Client: Which surface of the target does this antibody cover?

Consultant: It covers a patch made of two loop stretches and nearby helical residues on a DUF433 domain-containing protein from Acidobacteriota. The sequence may represent just one domain of that protein.

Client: Here is the target sequence: MTAEQKNALAEIVTIDKEVMHGTPCFTGTRVPVQTLIDFLETGDSIDDFLATYPYIPRQQVIAFLELSRDITFDQITCASETPALGLLY

And here is the starting antibody Fv: VH: QVQLVQSGAEVKKPGSSVKVSCKASGYTFTPPFISWVRQAPGQGLEYLGIIFPGVGYTNYNEKFKGRVTITADKSTSTAYMELSSLRSEDTAVYYCARPSPETLLISDGLAVWGQGTMVTVSS VL: DVVMTQSPLSLPVTLGQPASISCRSSQSLLSADGYTLLYWFQQRPGQSPRRLIYEASKRASGVPDRFSGSGSGTDFTLKISRVEAEDVGVYYCMQNVVLPITFGQGTKLEIK

The two are predicted to dock like this:
Amino acid sequence: MTAEQKNALAEIVTIDKEVMHGTPCFTGTRVPVQTLIDFLETGDSIDDFLATYPYIPRQQVIAFLELSRDITFDQITCASETPALGLLY
Amino acid sequence: QVQLVQSGAEVKKPGSSVKVSCKASGYTFTPPFISWVRQAPGQGLEYLGIIFPGVGYTNYNEKFKGRVTITADKSTSTAYMELSSLRSEDTAVYYCARPSPETLLISDGLAVWGQGTMVTVSS
Amino acid sequence: DVVMTQSPLSLPVTLGQPASISCRSSQSLLSADGYTLLYWFQQRPGQSPRRLIYEASKRASGVPDRFSGSGSGTDFTLKISRVEAEDVGVYYCMQNVVLPITFGQGTKLEIK
């Protein structure tokens, strides 16, 4: 995970032991990010989630999903490249 | 000891623009949001808009759609509100406000207020 | 938009007597995660607004205990148990459950 990705994630998700016993929550809220995942896994939309928690900006939810995708893709790409590069040098 | 310090009073002509700054002092954490509220002489409080600096999302009161722009500079802990196409009825004190720096929760609402910036629009 | 309606709009009170201000919202202010996003502010003459109460009933830091908030759903009350001279000003309720943020009209408290 790049330094830019770490900084961006910190603006979106907060882990604070004083908030929901350290459960990862959307920054500025007591709403666990897992709650969004639960909505999506049960067939609900992002719009359904935002109707339930209207004080969370849509862009924060979208940024979480996109950053999660980008971090996942970076982990997959990095793992496939590391052994070959080490043999060349 | 957290304070929001706003830029000084301004006198403007109709049709011009004003940009008010709001700088945080006495703390280091980015707020989840900064909101702007105005108060015309002898009147109540009126929401202008809000910015969530972490994601760059803004929401504006429909009354001011197209005339209000709210921005934030996280590196300087400063928010800005720009109101364009000024009219005499825009004469008001303009406030910035944010949640508490101790909790950084949206549910704190408007915990900390700036001192206000008087904007007078007259010909 | 959520409409916030205060009563009374003018409140003359004798020093040392209690005061009560009502605020009604056009929809429930209870968020899905169990918080009531109703706030009370005091604005003394010539000053910025000051948060008194958040989450309907929680007193802000530095606010005297003679101030209390109560209510739920759509009906809320701010009480001052014993009015002091420094309590003169305008009191506003506010909601932040949905954007746009909306305020009540204000209640002007005066010493009679």
């Amino acid at each position: 995970m790049t330094a830019e990705q770490k900084n961006a994630l910190a603006e979106i998700v907060t882990i604070d032991k004083e908030v929901m016993h350290g459960t990862p929550c959307f920054t500025g809220t007591r709403v666990p990010v897992q709650t969004l995942i639960d909505f999506l896994e049960t067939g609900d939309s992002i719009d359904d989630f935002l109707a339930t928690y209207p004080y969370i900006p849509r862009q924060q939810v979208i940024a979480f999903l996109e950053l999660s995708r980008d971090i996942t893709f970076d982990q997959i790409t990095c793992a496939s490249e590391t052994p070959a590069l080490g043999l060349l040098y | 000891q957290v304070q929001l310090v706003q830029s000084g009073a301004e006198v403007k002509k109709p049709g011009s623009s004003v940009k008010v700054s709001c700088k945080a002092s006495g703390y280091t954490f980015t707020p989840p949001f900064i909101s702007w509220v105005r108060q015309a002489p002898g009147q109540g409080l009126e929401y202008l808009g809000i910015i969530f600096p972490g994601v760059g999302y803004t929401n504006y009161n429909e009354k001011f759609k197209g005339r209000v722009t709210i921005t934030a500079d996280k590196s300087t802990s400063t928010a800005y509100m720009e109101l364009s196409s000024l009219r005499s009825e825009d004469t008001a004190v303009y406030y910035c406000a944010r949640p508490s720096p101790e909790t950084l929760l949206i549910s704190d609402g408007l915990a900390v207020w700036g001192q206000g910036t008087m904007v007078t629009v007259s010909s | 938009d959520v409409v916030m309606t205060q009563s009374p709009l003018s409140l003359p009170v004798t020093l040392g007597q209690p005061a009560s201000i009502s605020c009604r919202s056009s929809q429930s202010l209870l968020s899905a995660d169990g918080y009531t996003l109703l706030y009370w502010f005091q604005q003394r003459p010539g000053q910025s607004p000051r948060r008194l109460i958040y989450e309907a009933s929680k007193r802000a830091s530095g606010v005297p205990d003679r101030f209390s908030g109560s209510g739920s759903g759509t009906d809320f009350t701010l009480k001052i148990s014993r009015v002091e001279a420094e309590d003169v000003g305008v009191y506003y309720c506010m909601q932040n459950v949905v954007l746009p943020i909306t305020f009540g009209q204000g209640t002007k408290l005066e010493i009679k």

How do they fit together?

Consultant: Every structure and effect we discuss is a prediction, with no binding measurements behind it. H: and L: mark the antibody's heavy and light chains, target residues have no prefix, and numbering is sequential along each chain.

One target loop presents Gly28, Thr29 and Arg30, mainly to CDR-H3, with the light chain also reaching Arg30. The light chain covers Thr52 through Tyr55 as well, while CDR-H2 lies against Pro57 and the helical Gln59 and Gln60. In the framework, H:Lys74 forms a salt bridge with Glu11. Each round is compared with the working design, the best so far, which is initially this Fv.

Client: What does H:Phe52Leu do in CDR-H2?

Consultant: Predicted affinity is much lower. The phenylalanine rests against Pro57, whereas the leucine variant cannot be placed reliably on the target. Aromatic faces pair well with proline rings, so leucine probably lacks the broad, flat surface needed here. Phenylalanine stays.

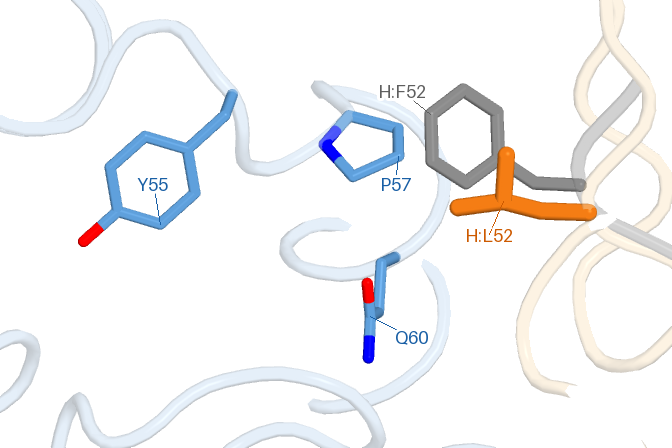
H:Phe52Leu near Tyr55, Pro57 and Gln60, with the old side chain gray, the new one orange and target residues blue. Throughout, dashed lines are the polar contacts of just the one model drawn; the text goes by what most predictions agree on, which may be fewer bonds.

Client: And H:Thr30Ala, in CDR-H1?

Consultant: Predicted affinity is essentially unchanged. Neither residue keeps a steady contact with the target, so trimming the side chain appears to cost the interface nothing. The working design retains threonine.

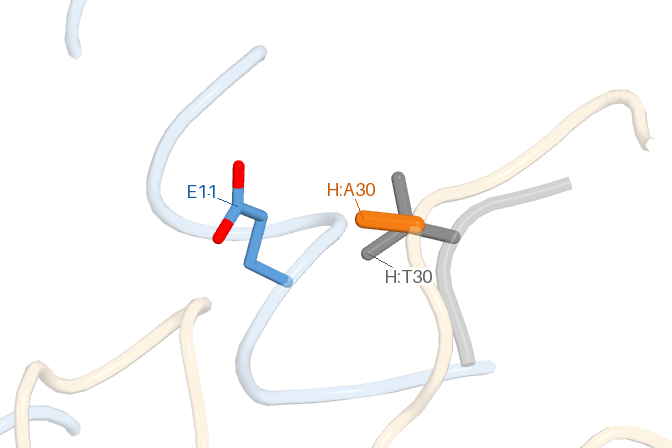
H:Thr30Ala, shown with the target's Glu11.

Client: How does H:Tyr57Ile fare in CDR-H2?

Consultant: This variant is expected to be a far weaker binder. Tyrosine lies against Pro57 and Gln59, and with isoleucine no convincing bound arrangement emerges. A short, branched side chain presumably cannot span both residues as the ring does, so the edit is dropped.

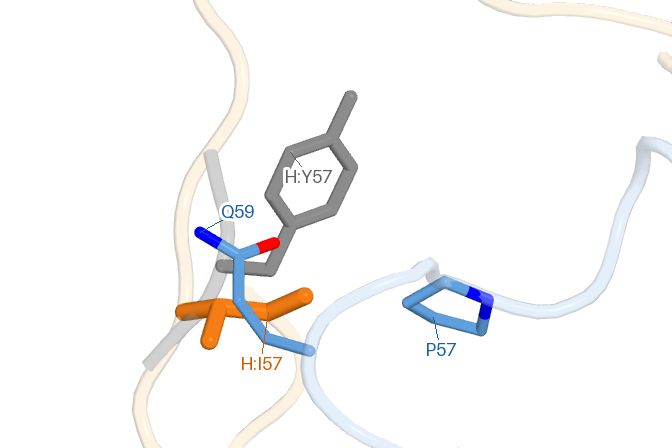
H:Tyr57Ile beside Pro57 and Gln59.

Client: What about L:Tyr35Phe in CDR-L1?

Consultant: Predicted binding stays about level. Tyrosine both touches Arg30 and hydrogen-bonds to it, while phenylalanine keeps only the packing. That suggests the hydroxyl adds little, perhaps because water serves the arginine equally well. The working design is unchanged.

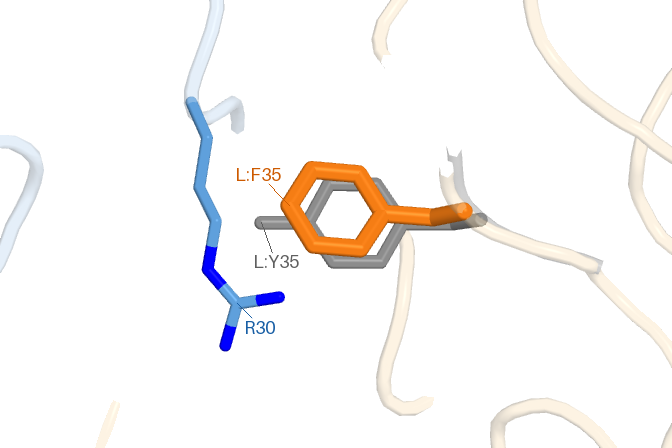
L:Tyr35Phe next to Arg30.

Client: What comes of H:Pro32Gln in CDR-H1?

Consultant: It is predicted to impair binding severely. Proline sits against Gly28, but the glutamine variant has no dependable placement. Proline restricts the backbone and offers a compact nonpolar surface, and a flexible, polar glutamine may forfeit both advantages. Proline remains.

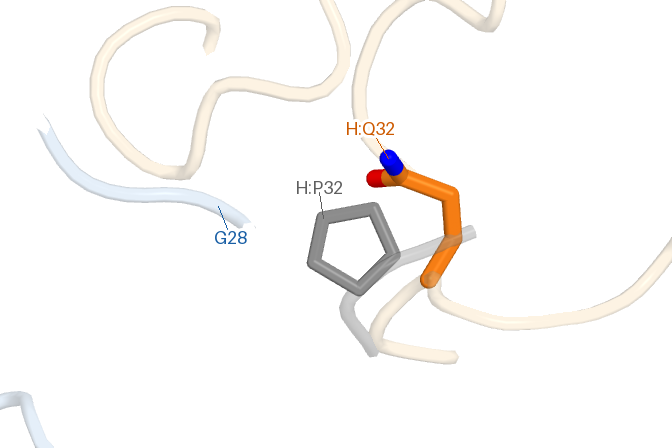
H:Pro32Gln with the target's Gly28.

Client: Back in CDR-H2, what does H:Val55Ile do?

Consultant: Predicted affinity is higher. Valine touches Gln59 and Gln60, and isoleucine keeps both while also reaching Pro57. Its extra carbon plausibly fills spare room without giving up the branched shape.

Elsewhere, L:Ser31 now meets Tyr55, and L:Ala32 forms a backbone-to-backbone hydrogen bond with Thr52, so the whole Fv may settle a little differently. The edit joins the working design.

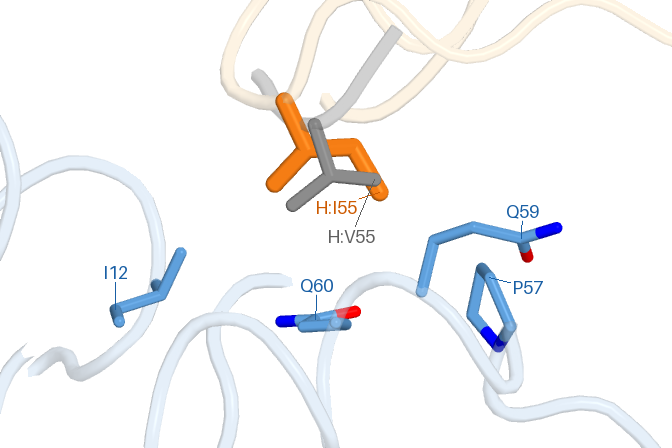
H:Val55Ile among Ile12, Pro57, Gln59 and Gln60.

Client: How about H:Leu105His in CDR-H3?

Consultant: A much weaker binder is expected. Leucine nestles against Thr29 and Arg30, whereas histidine leaves the complex without a trustworthy arrangement. Leucine may suit the carbon-rich parts of those residues better than a rigid, polar ring does. It stays in place.

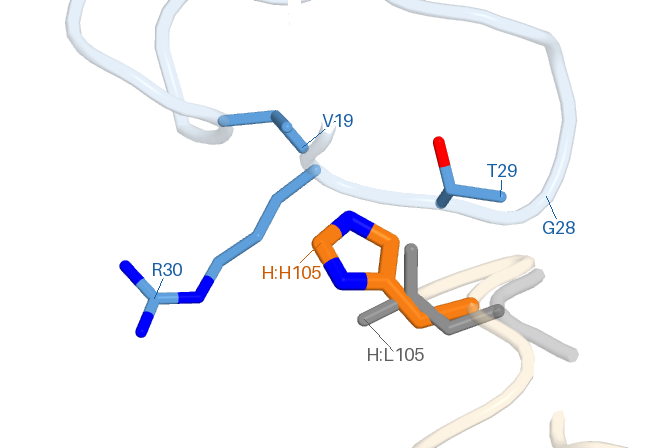
H:Leu105His with Val19, Gly28, Thr29 and Arg30.

Client: What happens with L:Asn96Asp in CDR-L3?

Consultant: Predicted affinity is far lower, so asparagine is kept. It only grazes Tyr55, yet the aspartate variant cannot be positioned with confidence. So faint a contact does not explain the loss. The new negative charge may be poorly accommodated, or the amide may help shape the loop.

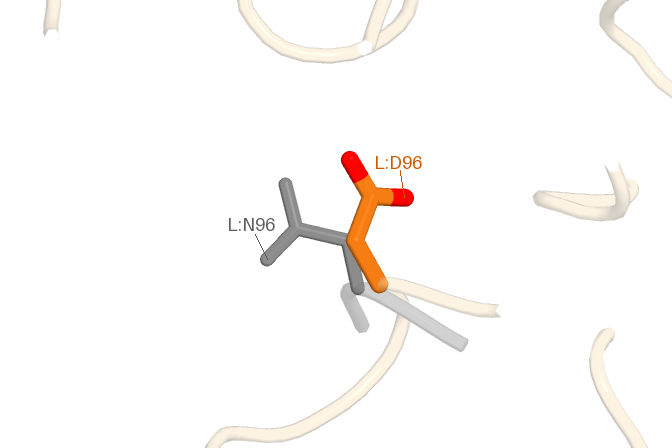
L:Asn96Asp, with no target residue close enough to be drawn.

Client: And H:Leu105Trp in CDR-H3?

Consultant: That edit is predicted to impair binding. Tryptophan keeps leucine's contacts with Thr29 and Arg30 and adds Val19 and Gly28. Touching more of the target need not mean fitting it better, and the bulky ring may sit awkwardly against this loop. The working design keeps leucine.

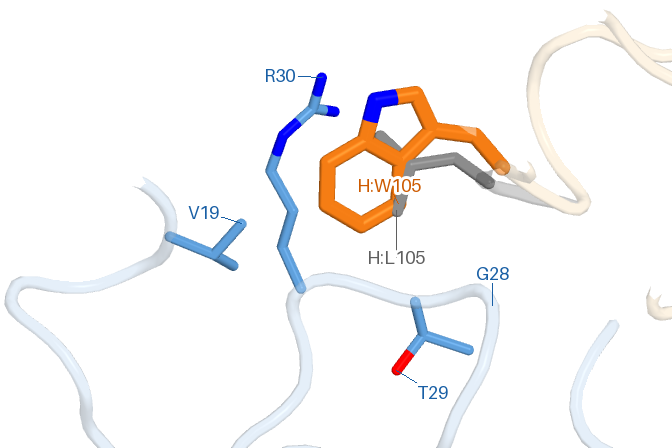
H:Leu105Trp alongside Val19, Gly28, Thr29 and Arg30.

Client: What does the round with L:Asp33Val in CDR-L1 show?

Consultant: The variant is expected to be a much weaker binder. Aspartate lies against Tyr53 and Tyr55 and hydrogen-bonds to the latter, while valine yields no reliable complex. Valine's side chain cannot accept a hydrogen bond, which probably contributes to the loss. Aspartate is retained.

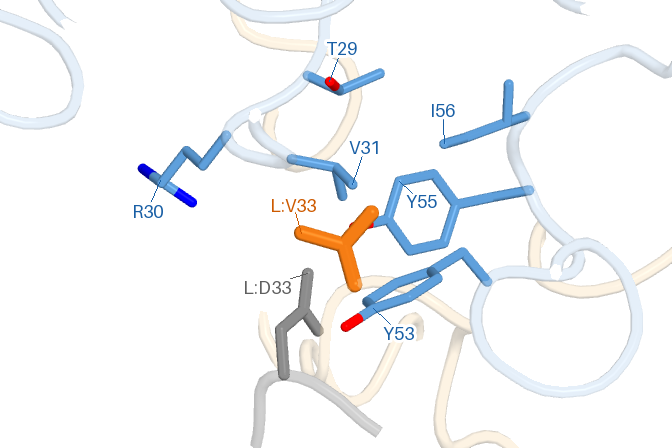
L:Asp33Val, laid onto the earlier design's pose, with target residues including Val31, Tyr53 and Tyr55.

Client: Where does L:Val98Leu in CDR-L3 leave things?

Consultant: Predicted affinity is about the same. Valine rests on Pro54, and leucine only brushes it. Since loosening that contact makes little difference, it seems a minor part of the interface. The edit is not carried forward.

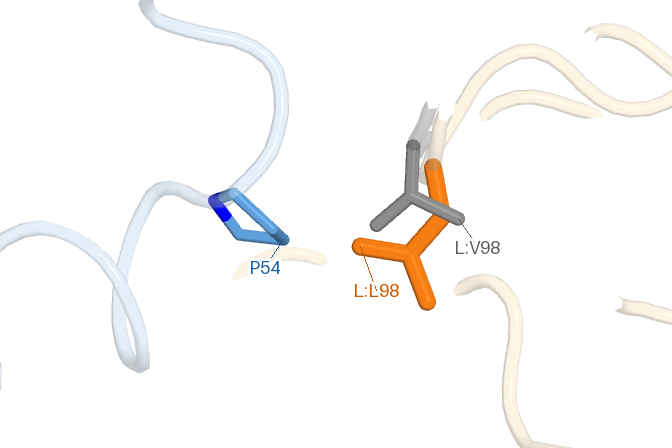
L:Val98Leu beside Pro54.

Client: What about L:Leu37Phe in CDR-L1?

Consultant: It is predicted to improve binding greatly. Both residues contact Tyr55, but phenylalanine offers an aromatic ring, which likely fits the tyrosine more fully. Nearby, L:Asp33 also gains a contact with Val31. The working design now carries L:Leu37Phe together with H:Val55Ile.

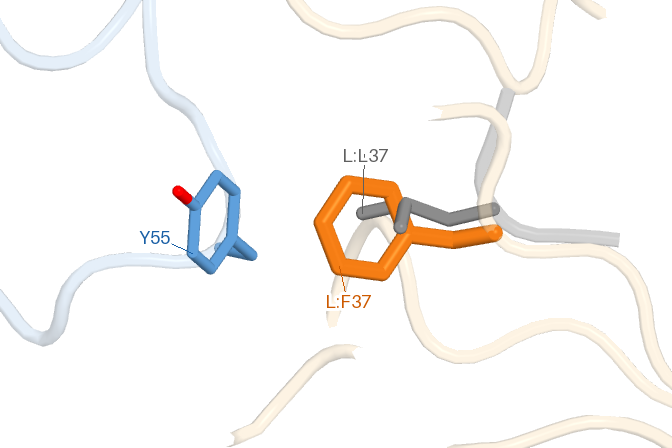
L:Leu37Phe next to Tyr55.

Client: How does H:Leu104Val in CDR-H3 turn out?

Consultant: Predicted affinity is lower, and leucine stays. Both side chains make only glancing contact with Gly28, so the contacts leave this unexplained. Valine branches closer to the backbone and might alter the loop's preferred shape.

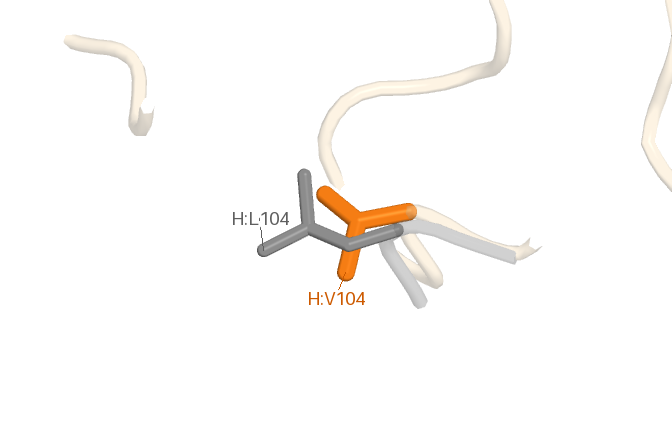
H:Leu104Val, with no target residue near enough to appear.

Client: And L:Glu55Gln, in CDR-L2?

Consultant: No real change in binding is predicted. Although this glutamate forms a salt bridge with Arg30 in the starting Fv, it hardly reaches that arginine in the working design. Glutamine has no lasting target contact, so the charge appears dispensable in this setting. With nothing gained, glutamate remains.

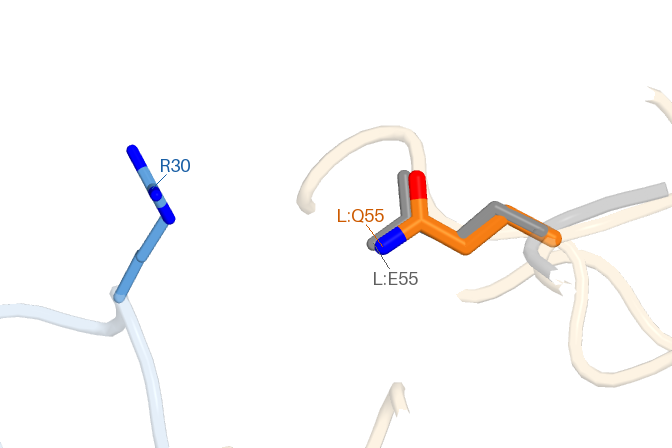
L:Glu55Gln with the target's Arg30.

Client: What is the effect of L:Ser31Gly in CDR-L1?

Consultant: The result is expected to be a weaker binder. Serine sits against Tyr55, which glycine scarcely reaches. H:Ile106 also loses its contact with Tyr55, L:Ala32 its backbone hydrogen bond with Thr52, and L:Asp33 its contact with Val31.

A new hydrogen bond from H:Ser107 to Arg30 apparently does not compensate. Glycine's flexibility may loosen the arrangement around Tyr55, and serine is kept.

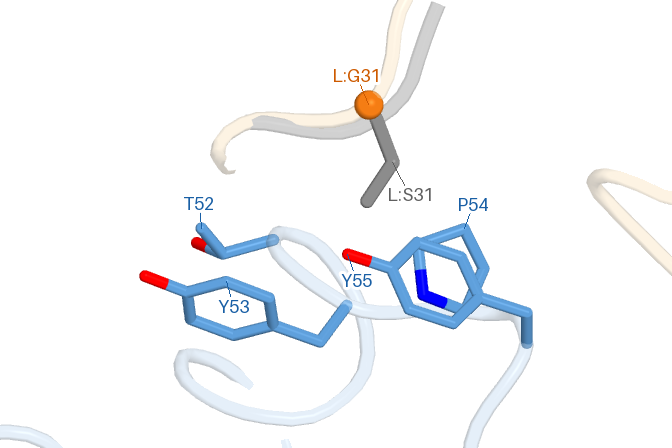
L:Ser31Gly near Thr52, Tyr53, Pro54 and Tyr55.

Client: What does H:Leu105Tyr do in CDR-H3?

Consultant: Predicted affinity is lower, so the edit is set aside. In this working design leucine contacts Gly28, Thr29 and Arg30, and tyrosine meets the same residues, so the partners alone give no explanation. Taken with histidine and tryptophan, the result suggests that this spot suits a branched aliphatic side chain better than a flat ring.

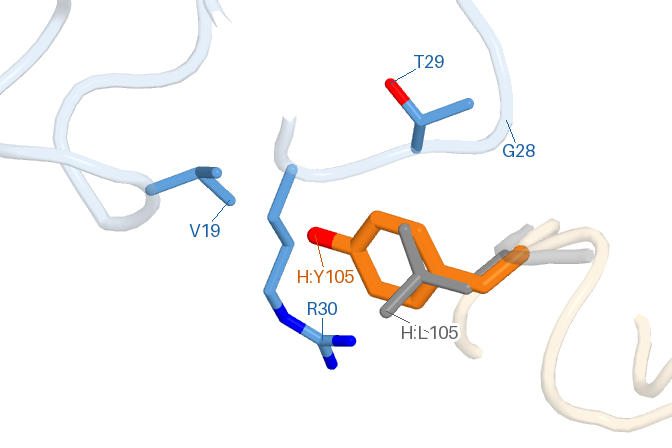
H:Leu105Tyr near Val19, Gly28, Thr29 and Arg30.

Client: Which design comes out best overall?

Consultant: It is the one carrying H:Val55Ile and L:Leu37Phe. Its predicted affinity is much higher than that of the starting Fv, though confidence in the modelled interface is only moderate.

Its sequence is: VH: QVQLVQSGAEVKKPGSSVKVSCKASGYTFTPPFISWVRQAPGQGLEYLGIIFPGIGYTNYNEKFKGRVTITADKSTSTAYMELSSLRSEDTAVYYCARPSPETLLISDGLAVWGQGTMVTVSS VL: DVVMTQSPLSLPVTLGQPASISCRSSQSLLSADGYTFLYWFQQRPGQSPRRLIYEASKRASGVPDRFSGSGSGTDFTLKISRVEAEDVGVYYCMQNVVLPITFGQGTKLEIK

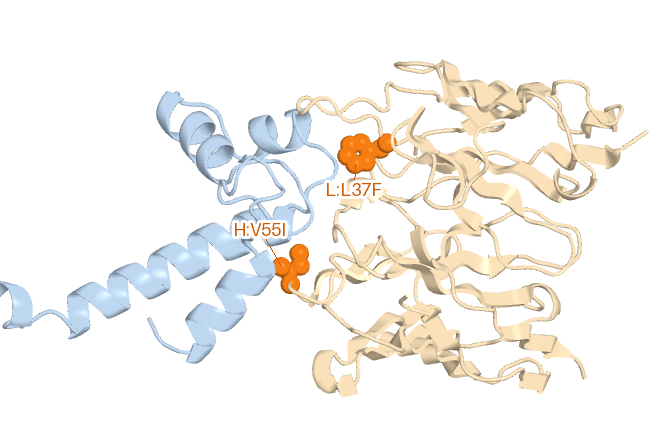
The whole final complex, with the target pale blue, the binder pale orange and side chains that differ from the start as orange spheres.

Client: So what does this target want from a binder?

Consultant: The predictions favor close packing around Tyr55, around Pro57 and along the loop from Gly28 to Arg30. At Tyr55, they prefer aromatic L:Phe37, supported by the hydrogen-bonding L:Asp33 and the small side chain of L:Ser31. At Pro57, they favor the rings of H:Phe52 and H:Tyr57, with aliphatic H:Ile55 also covering Gln59 and Gln60. Along the loop, H:Leu105 does better than every ring tried.

Backbone hydrogen bonds join H:Ile106 to Gly28, L:Ala32 to Thr52 and L:Val97 to Tyr55, and H:Lys74 pairs with Glu11, though no edit tests those positions directly. The predictions also favor keeping H:Pro32, H:Leu104 and L:Asn96, despite their limited direct contact. There is more freedom at H:Thr30, L:Tyr35, L:Glu55 and L:Val98, at least for the replacements tried.

They argue against swapping the CDR-H2 rings for aliphatic side chains, placing a ring at H:Leu105, making L:Asp33 nonpolar or reducing L:Ser31 to glycine. Added bulk is predicted to help only where its shape suits the target surface opposite.